A tryptophan in a helix, with leucine, valine and glutamate side chains nearby, marks the site that this nanobody (VHH) is designed to recognize. The target is an acylphosphatase from Heteroconchia. All the structures and binding effects described here come from a structure prediction model, and none from a laboratory measurement.

Target sequence: MTDYPNYTDPSRFLSVDFEIVGLVQGVFFRKYALHAANKLGVTGWIKNTRTGGITGNIQGDKGRVALMKEWLCTVGSPQCVILACKFSNERELINLDHHHFTISPSDW

Starting binder sequence: QLQLVESGGGLVQAGGSMRLSCAASGTLSPAAMGWHRQAPGKQRELVAKIFVDITYYDDSVKGRFTISRDNTKNTVYLQMNSLKVEDTAVYYCAAGTLERPGTLYWGQGTQVTVSS

Folding the sequences together gives this model.
């Protein structure tokens, strides 16, 4: 029945990269982010940057990704100070690239 | 912008209970909401915060205080049980928004006094 022209299936998931700037290292940000991601139902990864910030990727249902973006920018860990958040490389996915949310090793 | 109005404070005996409310209004939708307190001569400290159904509590209030939120009213509550004299403080409602990361909006505060 759906053999119409332009057979683009609606994307089920969203993938977005993030960078968080502020006093966000040494305050358990990644641990709290892992808990939040599991609770909200998103996958991806998170790590510290060499410049004192946080970077990562989140994937999942579009509504759940929107909630995790809000958490990353407005909640964080109890002792963090979030000064800015940036999102980039937003793309739609049919299938998730990640099946868990993980804390990645720092590059140093 | 975002305005926060607290209610429910007052005087209570040690061991008693009290519930604070904070209603948010304005053009911005709050993402996270929470409660801070400032005792005389001390710095303002986080008491509890809620985002969706994710909650955080200061260790000094875990098991005694419960934060909750009614999203249909943009209202956050703090149920305070087993109150102690050291809980005496001005309690402030706080909210963050996605549009202004790193900025907290504050209510005017409500006094909670716990007498022995």
């Amino acid at each position: 029945m759906t053999d119409y022209p332009n057979y683009t299936d609606p994307s089920r998931f969203l993938s977005v990269d993030f960078e968080i700037v502020g006093l966000v290292q040494g305050v358990f940000f990644r641990k709290y982010a892992l808990h939040a991601a599991n609770k909200l139902g998103v996958t991806g990864w998170i790590k510290n940057t060499r410049t004192g910030g946080i970077t990562g990727n989140i994937q999942g249902d579009k509504g759940r990704v929107a909630l995790m973006k809000e958490w990353l920018c407005t909640v964080g860990s109890p002792q963090c100070v979030i000064l800015a958040c940036k999102f980039s490389n937003e793309r739609e996915l049919i299938n998730l690239d990640h099946h868990h949310f993980t804390i990645s090793p720092s590059d140093w | 912008q975002l305005q926060l109005v607290e209610s429910g404070g007052g005087l209570v005996q040690a061991g008693g209970s009290m519930r604070l409310s904070c209603a948010a209004s304005g053009t911005l939708s709050p993402a996270a909401m929470g409660w801070h307190r400032q005792a005389p001569g001390k710095q303002r400290e986080l008491v509890a915060k809620i985002f969706v159904d994710i909650t955080y509590y200061d260790d000094s209030v875990k098991g005694r205080f419960t934060i909750s939120r009614d999203n249909t009213k943009n209202t956050v509550y703090l149920q305070m049980n087993s109150l102690k004299v050291e809980d005496t403080a001005v309690y402030y409602c706080a909210a963050g928004t996605l549009e202004r990361p790193g900025t907290l909006y504050w209510g005017q505060g409500t006094q909670v006094t716990v007498s022995s």

Numbering is sequential along each chain and follows no antibody scheme. In the starting model, the binder's Phe51 in CDR2 rests against that tryptophan, Trp71, and the target's Leu67, Glu70 and Val75. CDR1 lies by the target's Glu70 and Thr74, while CDR3 reaches its Cys73 and Cys85. Each trial makes one swap in the running best, initially the starting binder, and is compared with it.

## Trial 1: p.Ala32Ser

The p.Ala32Ser variant is predicted to be a stronger binder than the running best. Alanine at this CDR1 position only grazes the target's Thr74 and Val75, whereas serine forms a hydrogen bond to the Thr74 backbone. The binder's Tyr56 loses contact with target Tyr32. The likely benefit is a hydroxyl that satisfies a backbone polar group while adding very little bulk. Ser32 is carried forward.

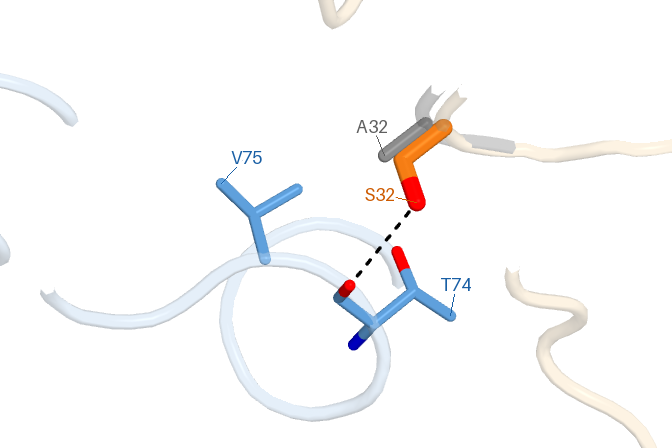
The p.Ala32Ser swap beside target Thr74 and Val75, with the old side chain gray, the new one orange and target residues blue. In every panel, a dashed line is a polar contact in that particular model; only those that persist from model to model count as bonds in the text.

## Trial 2: p.Val52Ser

In the p.Val52Ser variant, predicted recognition of the target is poorer. Valine in CDR2 leans on the target's Leu67, but serine finds no lasting partner. Elsewhere, binder Lys49 stops packing against target Val75, and binder Tyr56 returns to target Tyr32. A leucine surface probably suits a nonpolar neighbour better than a hydroxyl. Val52 stays.

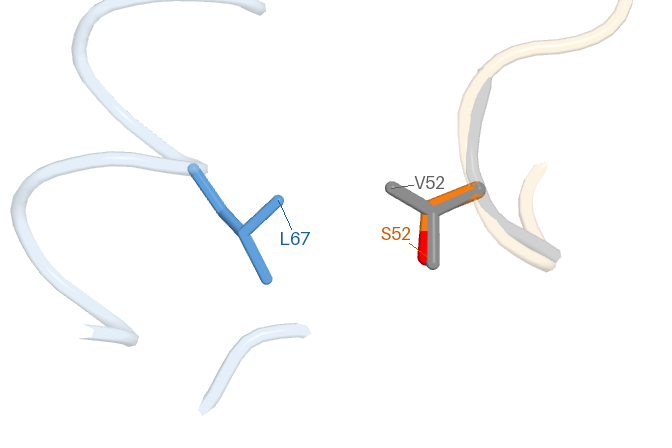
The p.Val52Ser swap beside target Leu67.

## Trial 3: p.Thr97Ile

For binding to the target, p.Thr97Ile is predicted to be inconsequential. Threonine and isoleucine alike merely brush the target's Thr74 from this CDR3 position. Extra hydrophobicity presumably earns little when the side chain covers so little of the target. The running best keeps Thr97.

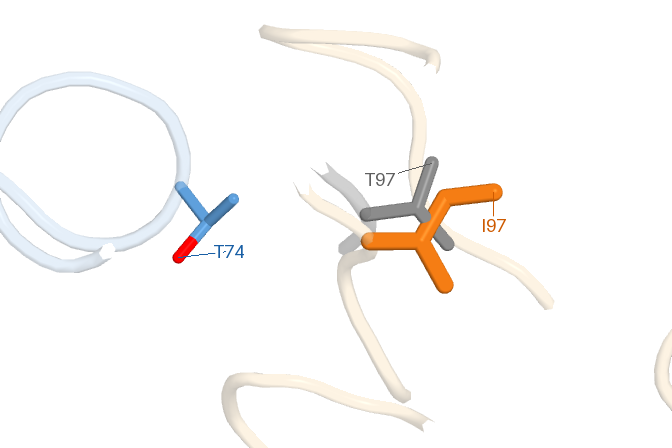
The p.Thr97Ile swap beside target Thr74.

## Trial 4: p.Gly102Trp

Against the target, the p.Gly102Trp form is predicted to perform far worse than the running best. Gly102 in CDR3 makes a backbone-to-backbone hydrogen bond with Ile82, in a strand of the target. With tryptophan, the model cannot place the binder reliably. Having no side chain, glycine may allow a close approach or a loop shape that an indole ring prevents. It is retained.

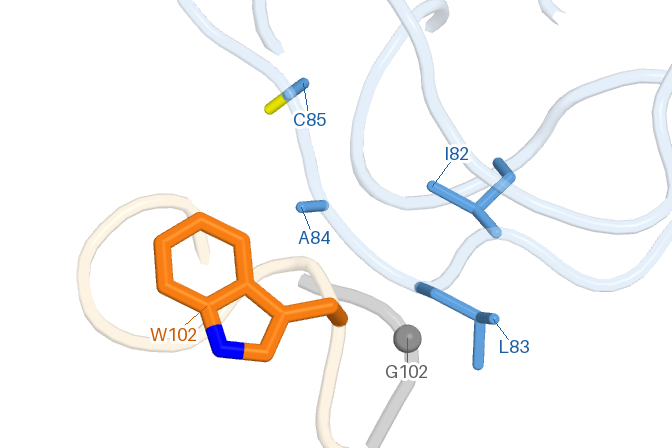
The p.Gly102Trp swap with target Ile82, Leu83, Ala84 and Cys85.

## Trial 5: p.Leu98Tyr

With p.Leu98Tyr, the modelled association with the target seems to deteriorate sharply. Leucine in CDR3 sits against the target's Glu70 and Cys73. The tyrosine variant has no dependable bound arrangement, so its contacts cannot be read. A longer, rigid ring with a polar tip may fit poorly where branched leucine meets the helix. Leu98 stays.

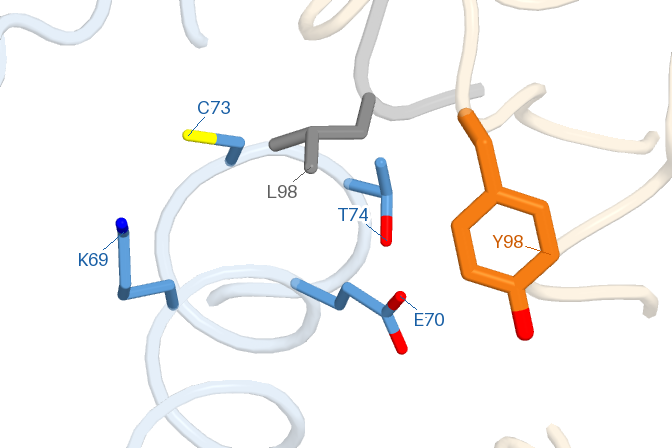
The p.Leu98Tyr swap with target Lys69, Glu70, Cys73 and Thr74.

## Trial 6: p.Ser32Lys

The p.Ser32Lys variant is expected to be a weaker binder than the running best. Lysine keeps the hydrogen bond to the target's Thr74 backbone and adds packing against Thr74 and Val75, while binder Tyr56 regains target Tyr32. More contact need not mean a better fit: confining a long, charged side chain may cost more than it returns. Ser32 remains.

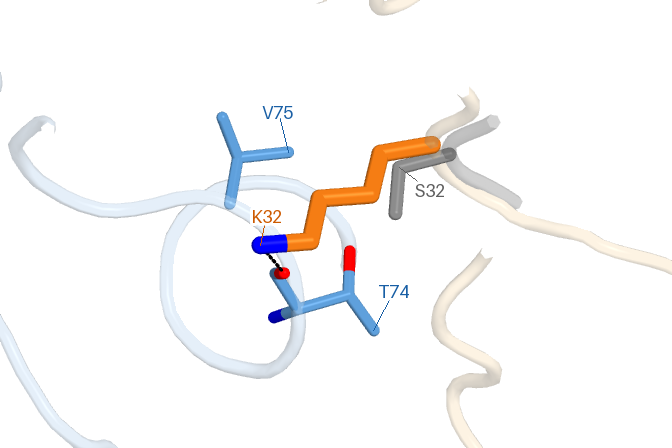
The p.Ser32Lys swap beside target Thr74 and Val75.

## Trial 7: p.Gly102Ile

In the p.Gly102Ile variant, computed recognition of the target is much poorer. Where glycine pairs its backbone with the target's Ile82, isoleucine yields no trustworthy complex. It is smaller than tryptophan but branches next to the backbone, which could both crowd the target strand and restrict the CDR3 loop. The swap is dropped.

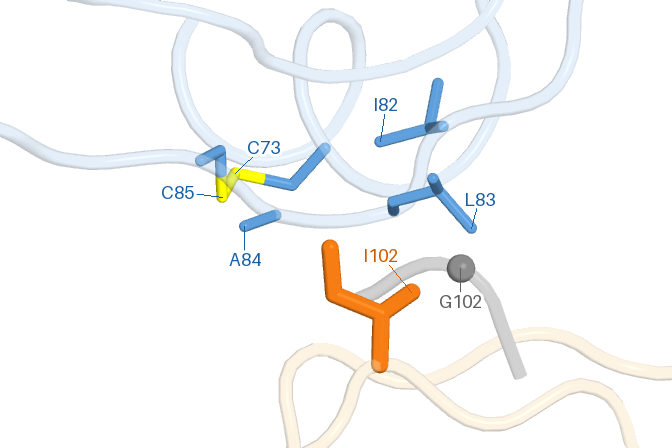
The p.Gly102Ile variant laid onto the earlier design's pose, with target Cys73 and Ile82 through Cys85.

## Trial 8: p.Gly102Val

For binding to the target, p.Gly102Val is predicted to be very harmful. Again, glycine's backbone bond to target Ile82 gives way to an uncertain placement of the binder. Valine is the smallest of these three replacements, suggesting that even modest bulk, or the loss of glycine's flexibility, is enough to upset the fit. Gly102 stays.

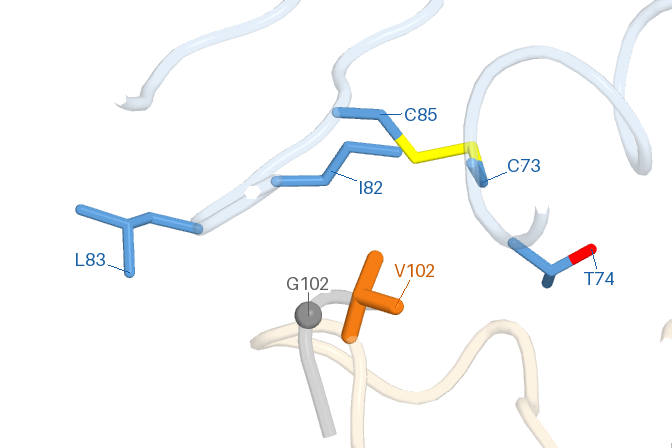
The p.Gly102Val variant laid onto the earlier design's pose, with target Cys73, Thr74, Ile82, Leu83 and Cys85.

## Trial 9: p.Phe51Val

Against the target, the p.Phe51Val form is computed to perform far worse than the running best. The CDR2 phenylalanine spans the target's Leu67, Glu70, Trp71 and Val75, and with valine the model settles on no convincing complex. Valine is hydrophobic too, but probably lacks the reach and broad face needed to cover this patch. Phe51 is kept.

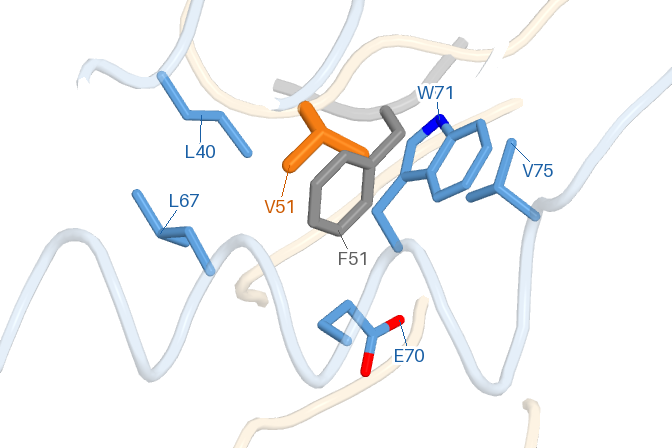
The p.Phe51Val swap with target Leu40, Leu67, Glu70, Trp71 and Val75.

## Trial 10: p.Gly96Ala

With p.Gly96Ala, the modelled association with the target seems to improve. Glycine at the start of CDR3 hardly reaches the target's Thr74, while alanine's methyl group settles against it. The methyl plausibly fills a small gap and may also steady the backbone. The contrast with binder position 102 shows why each glycine must be judged in its own surroundings. Ala96 joins Ser32 in the running best.

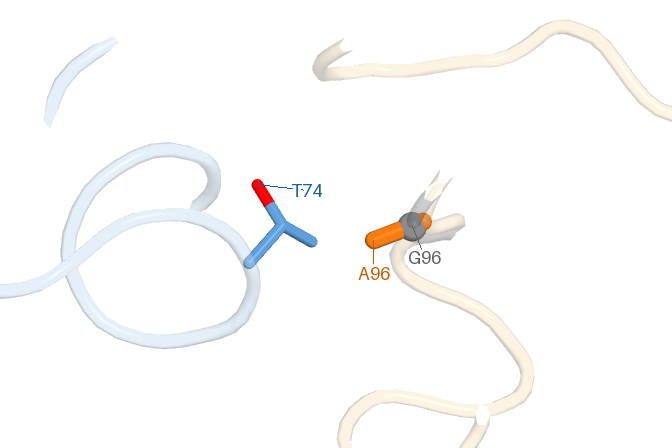
The p.Gly96Ala swap beside target Thr74.

## Trial 11: p.Ser32Gln

The p.Ser32Gln variant is predicted to bind more weakly than the running best. Glutamine preserves serine's hydrogen bond to the target's Thr74 backbone and also lies against Val75. Since glutamine is neutral, length and flexibility offer a better shared explanation for this result and the lysine one than charge does. Ser32 stays.

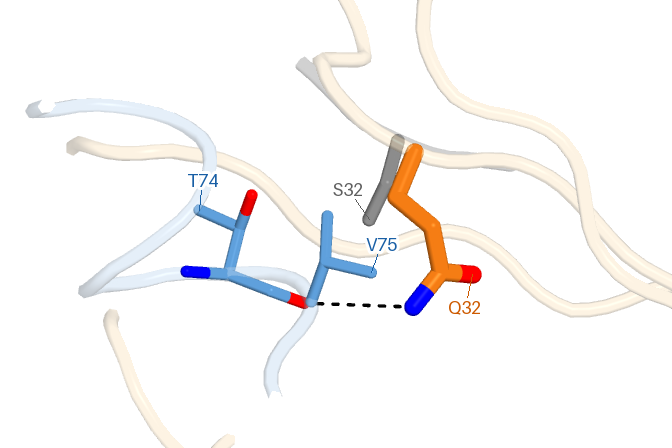
The p.Ser32Gln swap beside target Thr74 and Val75.

## Trial 12: p.Ser32Asp

In the p.Ser32Asp variant, predicted recognition of the target is far poorer. Serine bonds to the target's Thr74 backbone, but aspartate leaves the binder without a reliable position. A charged carboxylate cannot donate a hydrogen bond and is costly to strip of water, so it would probably be a poor partner for a backbone carbonyl. The swap is set aside.

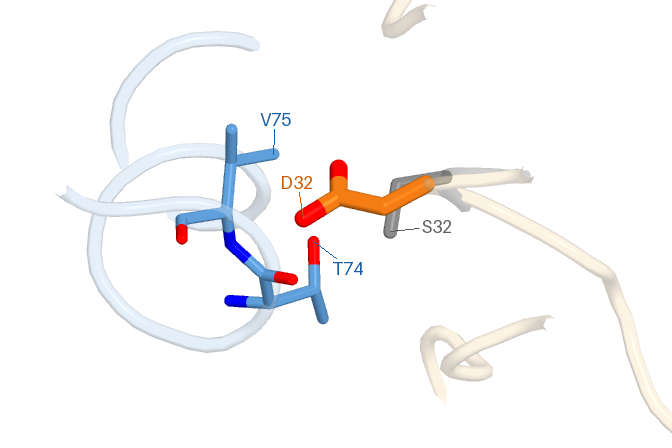
The p.Ser32Asp variant laid onto the earlier design's pose, with target Thr74 and Val75.

## Trial 13: p.Asp53Lys

For binding to the target, p.Asp53Lys is computed to be harmful. Aspartate in CDR2 only skims the target's Lys39, whereas the new lysine presses against that residue and hydrogen bonds to its backbone. Replacing a negative charge with a positive one beside a target lysine may outweigh those gains. Asp53 remains.

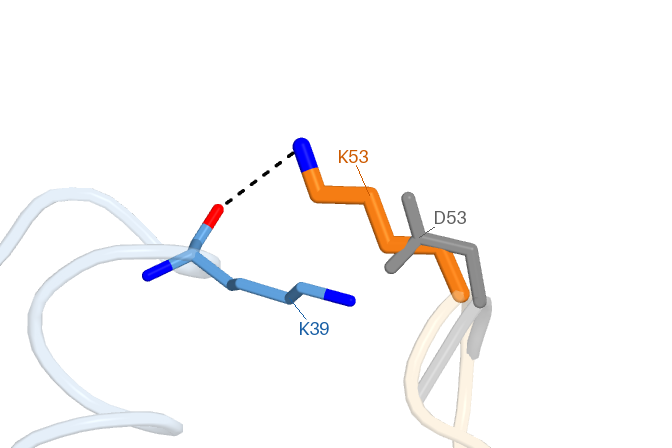
The p.Asp53Lys swap beside target Lys39.

## Trial 14: p.Asp53Trp

Against the target, the p.Asp53Trp form is predicted to perform on a par with the running best. In place of aspartate's glancing contact, tryptophan bonds to the target's Lys39 backbone and rests on Leu40 and Leu67. Binder Lys49, however, loses its packing against target Val75. Gains and losses may cancel, with no added positive charge to tip the balance. The running best keeps Asp53.

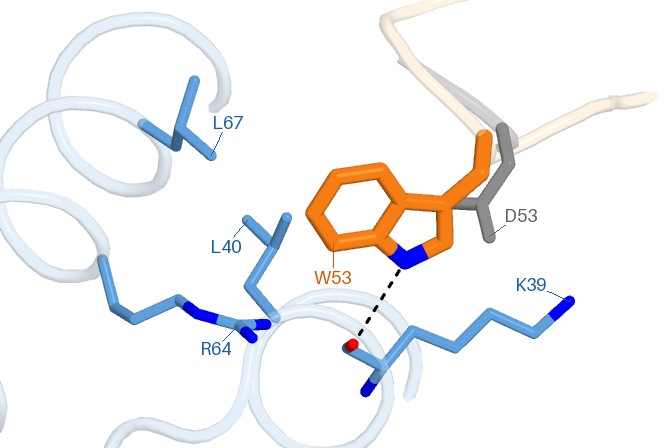
The p.Asp53Trp swap with target Lys39, Leu40, Arg64 and Leu67.

## Trial 15: p.Ser29Arg

With p.Ser29Arg, the computed association with the target seems to improve. Serine at this CDR1 position has no consistent contact with the target, while arginine forms a salt bridge with its Glu70. Length and positive charge together probably let it engage a carboxylate beyond serine's reach. Arg29 is carried forward with Ser32 and Ala96.

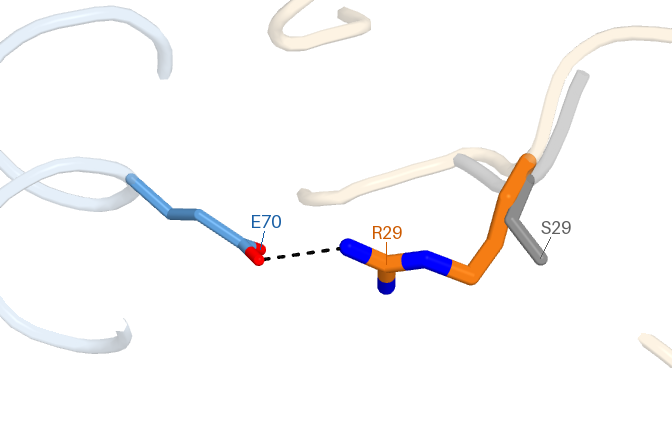
The p.Ser29Arg swap beside target Glu70.

## Trial 16: p.Ser32Trp

The p.Ser32Trp variant is modelled as a weaker binder than the running best. Tryptophan retains the bond to the target's Thr74 backbone and adds packing against Thr74 and Val75. However, binder Ala96 parts from target Thr74, and binder Pro101 from target Cys85. The binder's Tyr56, which in the running best now lies on target Pro78, shifts to the target's Tyr32, Trp71 and Val75. The large ring appears to win its contacts at the expense of CDR3. Ser32 stays.

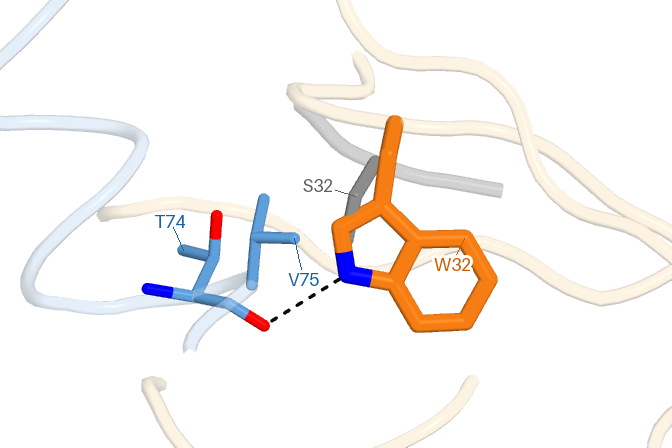
The p.Ser32Trp swap beside target Thr74 and Val75.

## Trial 17: p.Arg29Leu

In the p.Arg29Leu variant, recognition of the target is expected to be poorer. The salt bridge to target Glu70 disappears, and leucine, like the earlier serine, makes no stable contact. This supports the inference that arginine contributes through charge and reach, which nonpolar bulk cannot replace. Arg29 is retained.

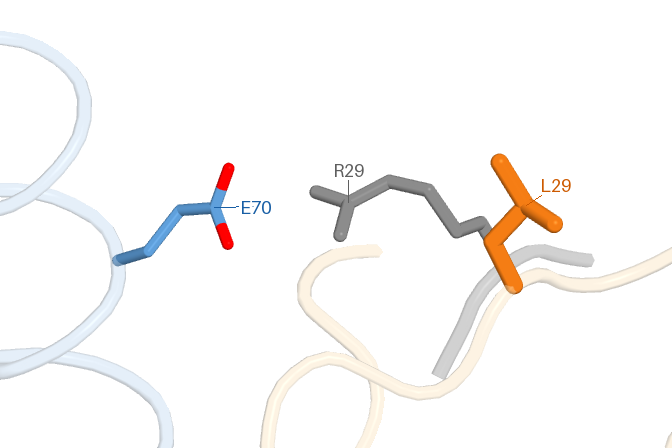
The p.Arg29Leu swap beside target Glu70.

## Trial 18: p.Phe51Gln

For binding to the target, p.Phe51Gln is predicted to be severely harmful. Glutamine still meets the target's Trp71 and Val75, but trades the ring's packing against Leu67 and Glu70 for a hydrogen bond to the Leu67 backbone. The backbone bond between binder Gly102 and target Ile82, by now absent from the running best, reappears. These polar contacts apparently cannot replace an aromatic face on a largely nonpolar patch. Phe51 stays.

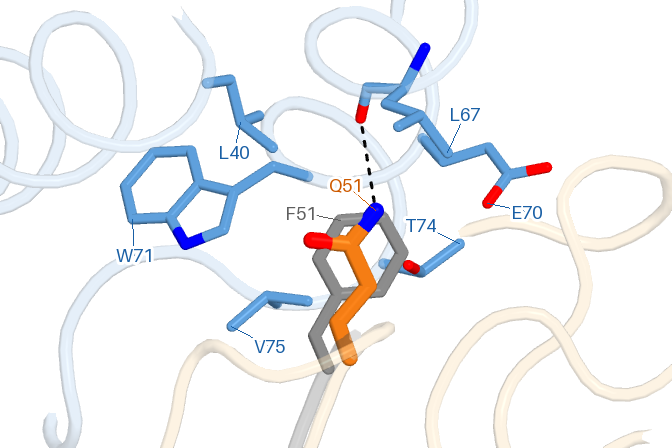
The p.Phe51Gln swap with target Leu40, Leu67, Glu70, Trp71, Thr74 and Val75.

## Trial 19: p.Ala31Tyr

Against the target, the p.Ala31Tyr form is expected to perform far worse than the running best. Alanine in CDR1 nestles against the target's Thr74. Tyrosine lies on its Leu67 and Glu70 instead, and binder Arg29 loses the salt bridge to Glu70. Binder Tyr56 also moves from the target's Pro78 to its Tyr32, Trp71 and Val75. The ring probably intrudes on space that the neighbouring interactions need. Ala31 is kept.

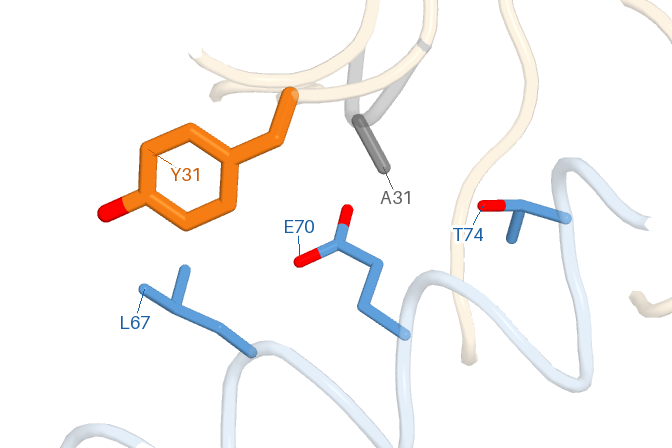
The p.Ala31Tyr swap with target Leu67, Glu70 and Thr74.

## What this target wants from a binder

The best design overall combines p.Ser29Arg, p.Ala32Ser and p.Gly96Ala. It is predicted to bind far better than the starting binder, and its interface is modelled with confidence.

Final binder sequence: QLQLVESGGGLVQAGGSMRLSCAASGTLRPASMGWHRQAPGKQRELVAKIFVDITYYDDSVKGRFTISRDNTKNTVYLQMNSLKVEDTAVYYCAAATLERPGTLYWGQGTQVTVSS

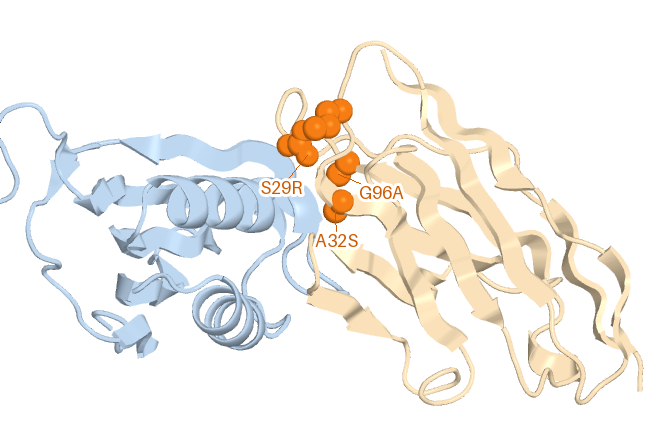
The whole final complex, with the target pale blue, the binder pale orange and the side chains that differ from the start as orange spheres.

The predictions favor an aromatic anchor, binder Phe51, on the target's Leu67, Glu70, Trp71 and Val75. Around it they favor nonpolar support, with binder Val52 retained and binder Leu98 against target Glu70 and Cys73. The binder's Leu46, Lys49, Ile54, Tyr56 and Pro101 also contact the target, though no trial tests their preferences.

Near target Thr74, the predictions favor small side chains on the binder: alanine at 31 and 96, and serine at 32 for a compact hydrogen bond to the backbone. At binder position 29, they favor a long, positive side chain paired with target Glu70. Isoleucine at 97 and tryptophan at 53 are tolerated without predicted gain.

They disfavor a smaller or polar replacement for binder Phe51, serine at 52, tyrosine at 31 or 98, long or acidic side chains at 32, and lysine at 53 facing target Lys39. Binder position 102 is best left as glycine, since every replacement tried there is predicted to bind far worse.